Scientist: The target is a family 16 glycosyl hydrolase from Micrococcaceae: MRTSDRDPKYHPVLILWPNNNTSPNCAEIDYAEGTSDTSKIKFFLHYACSGSNFQTQRAQTIDTTQWHNYAVQWTPSGITGYIDGVPWFTDTDPAHQPTAGMHQTIQLDWFPDGTATKPSQMQVDWVRVYA

The starting nanobody is: QVQLVESGGGLVQPGGSLRLSCAASGIIFGISYVGWYRQAPGKQRELVARSDPGGGTEYADSVKGRFTISRDNDKSTVYLQMNSLKPEDTAVYYCNIIYREPSNGIRRESWGQGTQVTVSS

Predicted starting complex, target first:
């Protein structure tokens, strides 16, 4: 995945979301998410619907205008996120692990603030899923 | 269905305070971006404040230091504490939520009906 020199109001996201469409609203793996800080990429693991302990996260400085391989491994032993084959996120807490099968989505989200938004792109070359 | 219920608007004198509330239902509130916009007569709707799921906040320059956004994830409610109010803060204030649809994870936006804030001497 890479982006153009995006407007900070456009957030690229690579997500694993529960397959059954009726899964708990509280399970989500955002294995690459751009935010208003365009110098960074984030990993979010959401696992609760309420309270202050509902997610864990990691941020990494990266040039998202270059091609990078963003990956996630989800196994019975935990979740590991990778950038270009290098691990940068790990969560092995059994209480945080998703309990349903998941599918991949690709999104470019707009967060308007009343100012002009410059044209922005997100490009994905390929997606591979291993069971 | 997503439902947003706003309250706390009204008439206040310059230098006064108001607290706006917006209660949400039908979404995962904790992972949502929640915020307040305002629209004065004849002007474009503008962002006032936004709270992100990671604890970050964003404010319009015109309200920094005077307004504070907060959220209570257990009550699915976002608040705007407005202090040192000025006549130029007079507007309809709208609750805004950017949420993920529970069934498919697609990000969507929803708006409240608006609450009037009037600051006059």
């Amino acid at each position: 995945m890479r982006t153009s020199d995006r407007d900070p109001k456009y957030h690229p996201v690579l997500i694993l979301w529960p397959n059954n469409n009726t899964s708990p609203n509280c399970a989500e793996i955002d294995y690459a998410e751009g935010t208003s800080d365009t110098s960074k990429i984030k990993f979010f693991l959401h696992y609760a619907c309420s309270g202050s302990n509902f997610q864990t996260q990691r941020a990494q400085t990266i040039d998202t205008t270059q091609w990078h391989n963003y990956a996630v491994q989800w196994t019975p032993s935990g979740i590991t996120g990778y950038i270009d084959g290098v691990p940068w996120f790990t969560d092995t807490d059994p209480a945080h692990q998703p309990t349903a099968g998941m599918h991949q989505t690709i999104q470019l989200d707009w967060f308007p603030d009343g100012t002009a938004t410059k044209p922005s792109q997100m490009q994905v070359d390929w997606v591979r899923v291993y069971a | 269905q997503v439902q947003l219920v706003e309250s706390g608007g009204g008439l206040v004198q310059p230098g006064g305070s108001l607290r706006l509330s917006c209660a949400a239902s039908g979404i995962i509130f904790g992972i949502s971006y929640v915020g307040w916009y305002r629209q004065a007569p004849g002007k474009q709707r503008e962002l006032v404040a936004r709270s992100d799921p990671g604890g970050g906040t964003e404010y319009a320059d015109s309200v920094k230091g005077r307004f504070t956004i907060s959220r209570d994830n257990d009550k699915s409610t976002v608040y705007l504490q407005m202090n040192s109010l000025k006549p130029e803060d007079t507007a309809v204030y709208y609750c805004n939520i950017i949420y993920r649809e529970p069934s498919n994870g697609i990000r969507r936006e929803s708006w409240g009906q608006g609450t009037q804030v009037t600051v006059s001497s």

Colleague: Every structure and binding verdict here comes from computation rather than experiment.

Scientist: Numbering each chain sequentially, take the binder's CDR3 mutations Ser103→Asn and Asn104→Tyr. Both original residues graze target Trp17. Is binding up, down or flat?

Colleague: Predicted down, so the starting design remains the current lead. No reliable pose emerges to explain why.

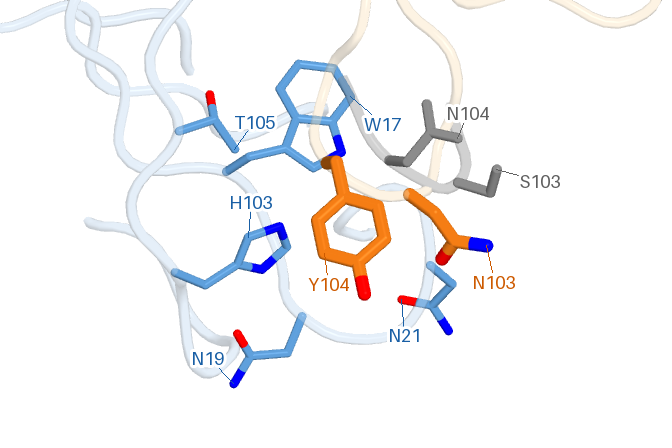
Ser103→Asn and Asn104→Tyr near target Trp17 and Asn21, with old side chains gray, new ones orange and target residues blue. Only one of the repeated predictions is pictured each time, with dashes for its possible hydrogen bonds; some don't hold up in repeat predictions, and the text doesn't count them.

Scientist: What is the impact of pairing Asn104→Tyr with Ile31→Leu in CDR1, where isoleucine rests against target His46?

Colleague: Negative, in the prediction. The pose is uncertain, and neither mutation can be singled out.

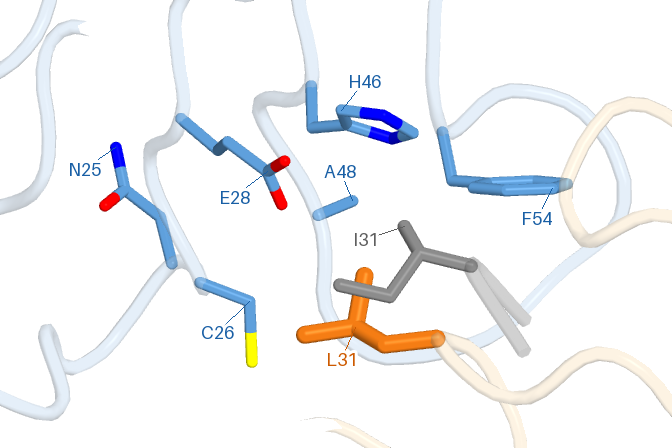
Ile31→Leu near target His46 and Phe54.

Scientist: And Asn104→Tyr with Glu101→Gly, removing a CDR3 side chain that brushes target Trp17? Does that bind more or less avidly?

Colleague: Less avidly, as modelled, again without a dependable pose. Bulky Tyr104 is the common suspect, but it never appears alone.

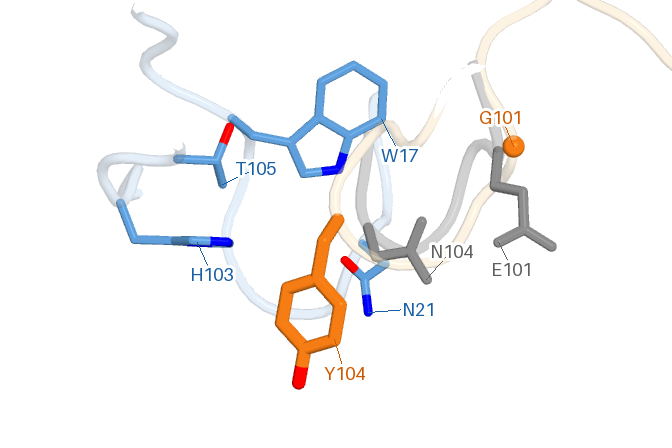
Glu101→Gly and Asn104→Tyr near target Trp17, His103 and Thr105.

Scientist: Consider Gly30→Ser, Pro53→Lys and Asn104→Ser. Gly30 in CDR1 makes little contact, while Pro53 in CDR2 leans on target Phe54 and hydrogen-bonds through its backbone to Gln55. Up, down or flat?

Colleague: Predicted binding is up, and this mutant becomes the current lead. Lys53 keeps the backbone bond, forms salt bridges with target Asp30 and Glu33, lies against Phe44 and His46, and hydrogen-bonds to that histidine. Ser30 bonds to the target's Cys49 backbone and meets Phe54, while Ser104 stays peripheral. Lysine plausibly suits this site by reaching past aromatic rings to acids, though its contribution isn't isolated.

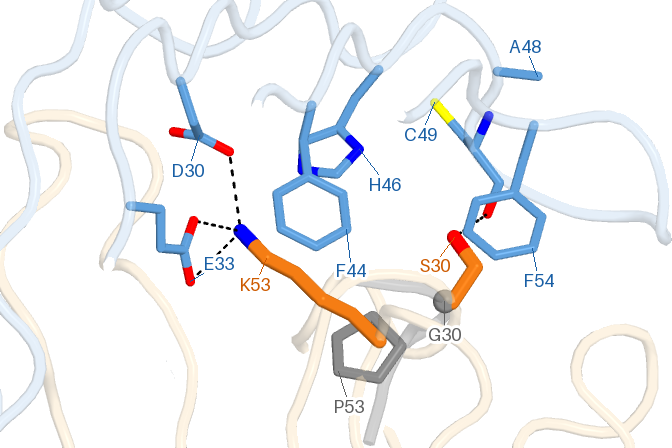
Pro53→Lys and Gly30→Ser near target Asp30, Glu33, His46 and Cys49.

Scientist: How would you describe the impact of Arg100→Ile and Arg107→Lys in CDR3? Arg100 contacts target Ile15 and Trp17 and pairs with Glu28 and Asp109. Arg107 lies against target Asp109 and Trp110.

Colleague: Negative for predicted binding. Lys107 gains a salt bridge to target Asp109, but Ile100 retains only the Trp17 contact. Removing a positive charge beside acids probably hurts.

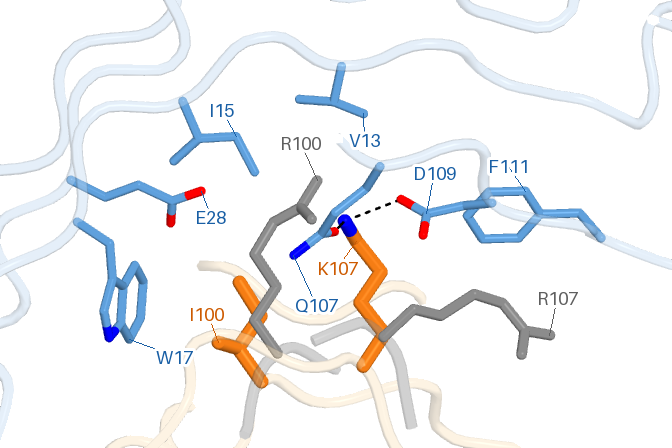
Arg100→Ile and Arg107→Lys near target Trp17, Glu28 and Asp109.

Scientist: In CDR1, Ser30 bonds to target Cys49, and Tyr33 bonds to target Glu33 and rests on Phe111. Does a Ser30→Asn, Tyr33→Pro mutant bind more or less avidly?

Colleague: Less avidly, the prediction says. The binder sits differently, and neither new residue holds a contact. Proline may both remove ring packing and strain the backbone.

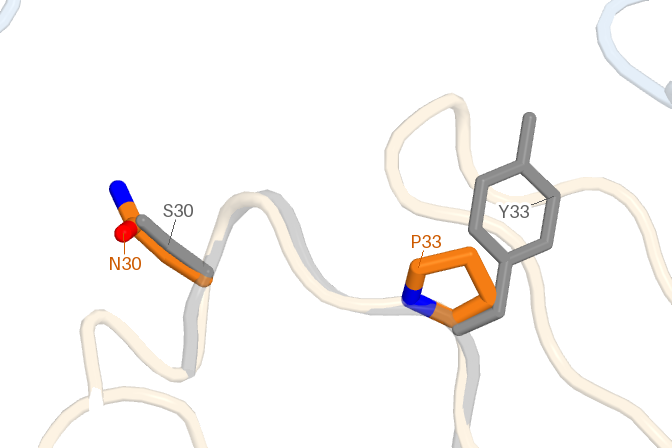
Ser30→Asn and Tyr33→Pro, with the old binder laid onto the new pose.

Scientist: Now Arg50→Gly in CDR2 and Pro102→Lys in CDR3. Arg50 contacts target Phe111 and bonds to the Pro112 backbone, while Pro102's backbone bonds to target Trp17. Up, down or flat?

Colleague: Down, as computed. Gly50 loses contact, Lys102 only skims the target, and framework Leu47 loses its backbone bond to target Asp113. The grip on that target loop seems to loosen.

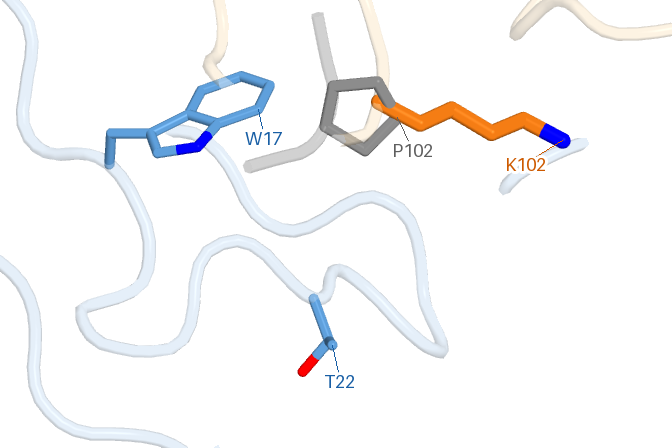
Pro102→Lys near target Trp17 and Thr22.

Scientist: What about Tyr33→Ile, Arg50→Met and Arg107→Lys together? The original residues line the target from Asp109 to Pro112.

Colleague: The predicted impact is strongly negative. There is no trustworthy pose, so lost support along that stretch is only a guess.

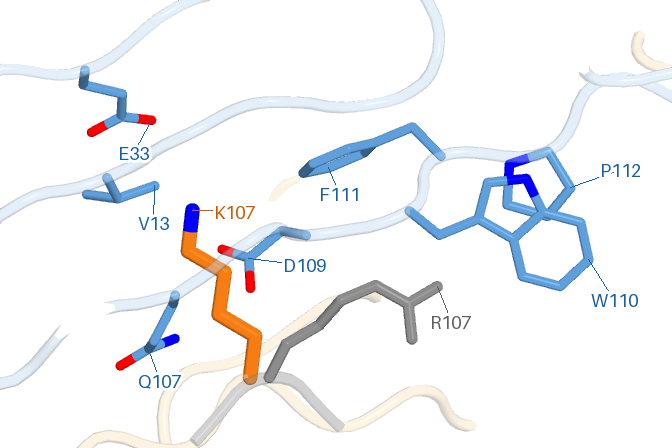
Arg107→Lys near target Asp109 and Trp110, with the mutant laid onto the earlier pose.

Scientist: Take Ser103→Asn and Gly105→Pro in CDR3. Serine grazes target Asn21, and glycine's backbone bonds to target Gln107. More or less avid?

Colleague: About equally avid in the model, so neither is kept. Asn103 and Pro105 settle against target Asn21 and Trp17, respectively, but Arg100 loses its salt bridge to target Asp109. Gains and losses may cancel.

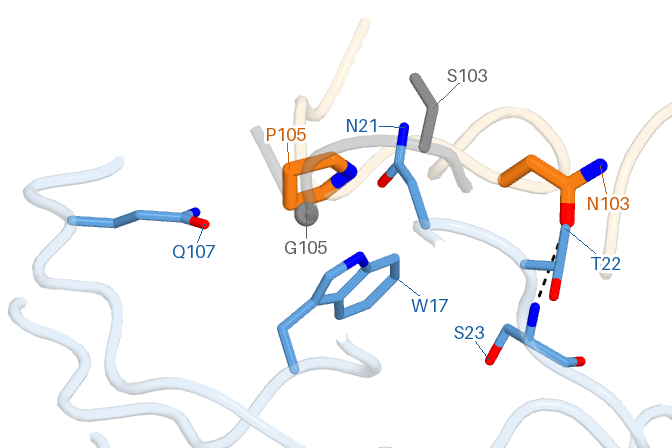
Ser103→Asn and Gly105→Pro near target Trp17, Asn21 and Gln107.

Scientist: Arg50→Asn, Ser103→Ala and Arg107→Lys replace a peripheral serine and the arginines bonded to the target backbone at Pro112 and Trp110. Up, down or flat?

Colleague: Predicted down. The pose shifts, Asn50 and Ala103 have no stable partners, and Lys107 merely rests against target Asp109. Those backbone bonds may help position the binder.

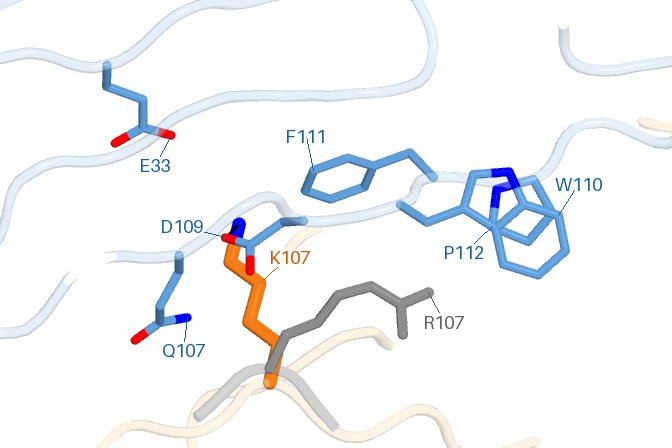
Arg107→Lys near target Asp109 and Trp110.

Scientist: What is the impact of Tyr33→Asp alone, replacing the side chain that meets target Glu33 and Phe111?

Colleague: Negative, as modelled. Asp33 holds no contact, the binder shifts, and framework Tyr37 and Leu47 lose their bonds to target Pro112 and Asp113. A short acid probably cannot replace the ring, and target Glu33 may repel it.

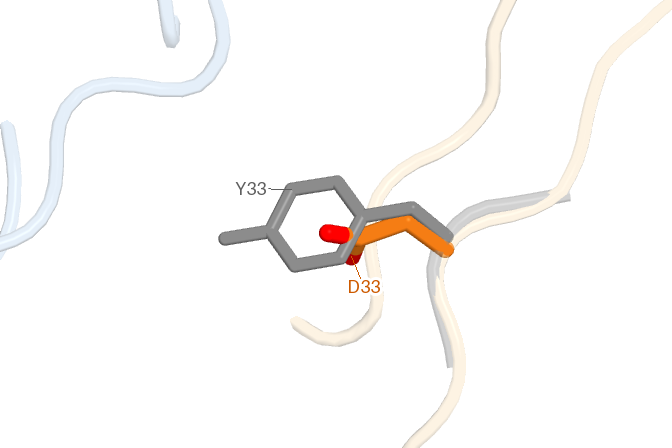
Tyr33→Asp, with the old binder laid onto the new pose.

Scientist: In CDR3, Ile106 brushes target Gln107, and Arg107 contacts target Asp109 and Trp110. With Ile106→Arg and Arg107→Asn, is binding more or less avid?

Colleague: More avid, by prediction, and both mutations join the current lead. Asn107 hydrogen-bonds to target Asp109, Arg106 remains marginal, and Arg100 adds a salt bridge to target Asp30. A compact amide may fit well here, though Arg106's charge could also help.

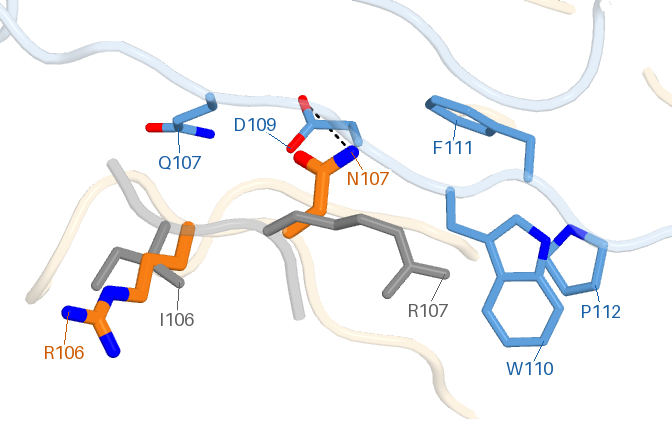
Ile106→Arg and Arg107→Asn near target Gln107 and Asp109.

Scientist: Ser30 now rests on target Phe54, and Tyr33 still meets target Glu33 and Phe111. Up, down or flat after Ser30→Thr and Tyr33→Phe?

Colleague: Roughly flat in the prediction, so the current lead stands. Thr30 contacts target Ser50 and Phe54. Phe33 stays on target Phe111 without the hydrogen bond, suggesting that the ring matters more than the hydroxyl.

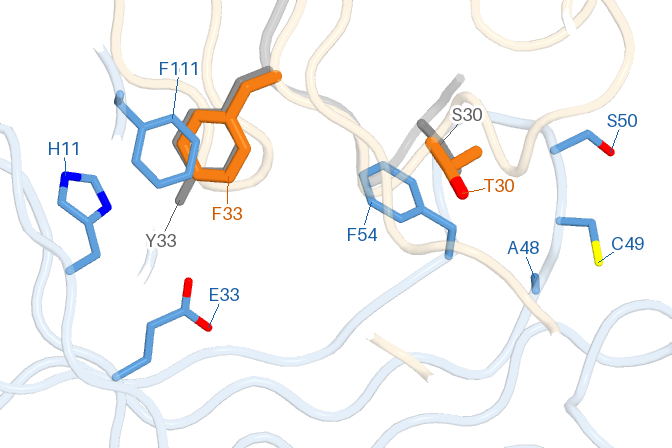
Ser30→Thr and Tyr33→Phe near target Glu33, Phe54 and Phe111.

Scientist: How would you describe Arg100→Lys with Asn107→Asp? Arginine pairs with target Glu28, Asp30 and Asp109, and asparagine bonds to that same Asp109.

Colleague: Strongly negative for predicted binding. Of those salt bridges, Lys100 keeps only the one to Glu28, and Asp107 puts a negative charge beside target Asp109. Repulsion and the loss of arginine's broad charged group may both contribute.

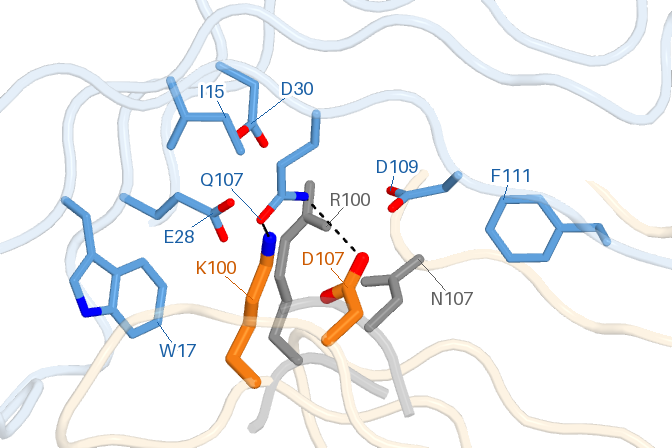
Arg100→Lys and Asn107→Asp near target Glu28, Asp30 and Asp109.

Scientist: Consider Arg50→Val, Ile98→Val and Glu101→Val. Arg50 and CDR3's Ile98 both contact target Phe111, while Glu101 skims target Trp17. More or less avid?

Colleague: Far less avid, as computed. Val98 and Val101 preserve their predecessors' contacts, but Val50 reaches neither target Phe111 nor Pro112. Losing Arg50 is the likeliest cause, though it is never changed alone.

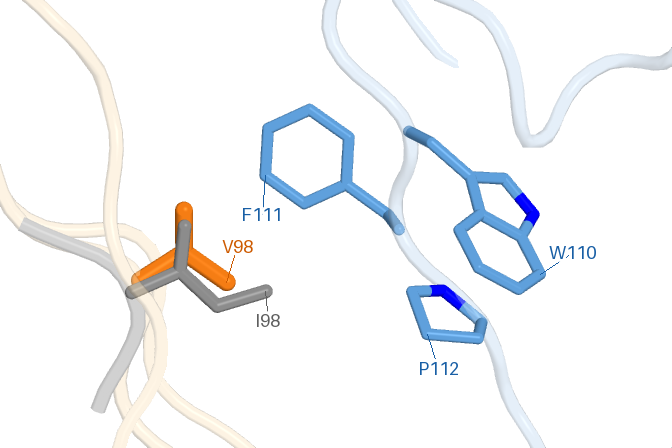
Ile98→Val near target Trp110, Phe111 and Pro112.

Scientist: And Arg50→Val with Ser103→Val and Asn107→Lys? Ser103's backbone now bonds to target Asn21, and Asn107 to target Asp109. Up, down or flat?

Colleague: Predicted binding is sharply down. No credible pose is available to explain it, but Arg50 is again missing.

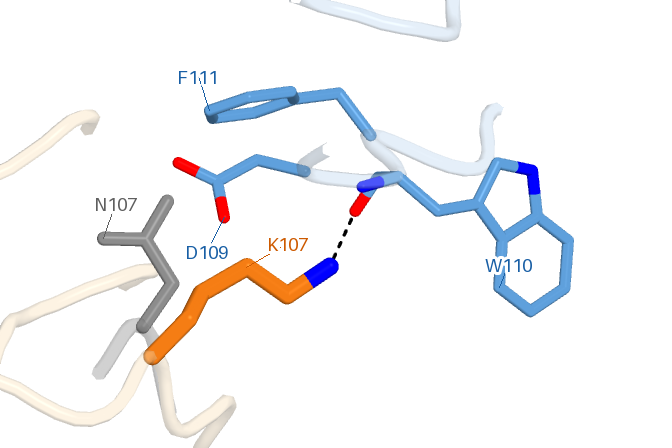
Asn107→Lys near target Asp109, Trp110 and Phe111.

Scientist: What is the impact of Pro102→Gln alone? This CDR3 proline now lightly touches target Trp17, Asn21 and Thr22.

Colleague: Strongly positive in the prediction, making this the current lead. The contacts don't explain it: Gln102 only grazes target Trp17, Asn21 and Cys26, while Arg100's bridge to target Asp30 and Gly105's bond to target Gln107 disappear. Removing proline may let the loop relax.

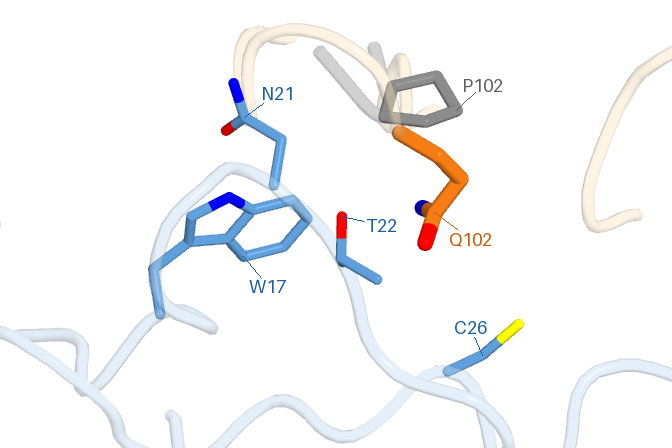
Pro102→Gln near target Trp17, Asn21, Thr22 and Cys26.

Scientist: Which design is best overall?

Colleague: The one carrying Gly30→Ser, Pro53→Lys, Pro102→Gln, Asn104→Ser, Ile106→Arg and Arg107→Asn. It has a confidently modelled interface and far better predicted binding than the start: QVQLVESGGGLVQPGGSLRLSCAASGIIFSISYVGWYRQAPGKQRELVARSDKGGGTEYADSVKGRFTISRDNDKSTVYLQMNSLKPEDTAVYYCNIIYREQSSGRNRESWGQGTQVTVSS

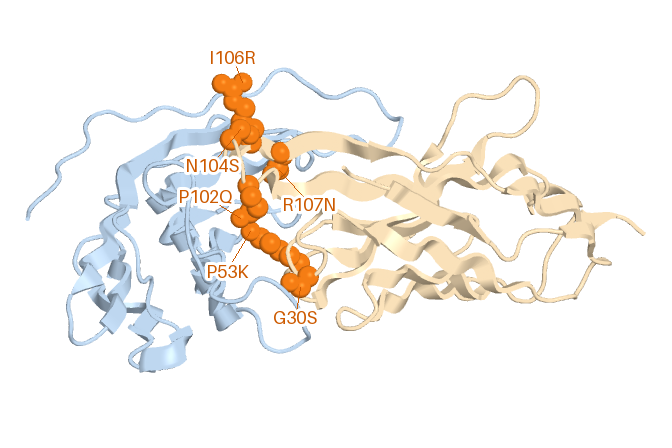
The final complex, with the target pale blue, the binder pale orange and side chains that differ from the start as orange spheres.

Scientist: So what does this target want from a binder?

Colleague: The predictions favor long, positive side chains facing its acids: Lys53 at target Asp30 and Glu33, and Arg100 at target Glu28 and Asp109. Neutral Asn107 supplies a hydrogen bond to the latter acid.

Along the target's Phe111 to Asp113 loop, they favor an aromatic ring at binder position 33 and arginine at 50, supported by Tyr37, Leu47 and Ile98. Binder Ile28, Ser30 and Ile31 cover the target patch around Cys26, His46 and Phe54, and glutamine is preferred over proline at binder position 102.

They argue against aspartate at binder position 33. With less certainty, because those mutations come in combinations, they also disfavor replacing Arg50 or Arg100, placing an acid at 107, or putting tyrosine at 104.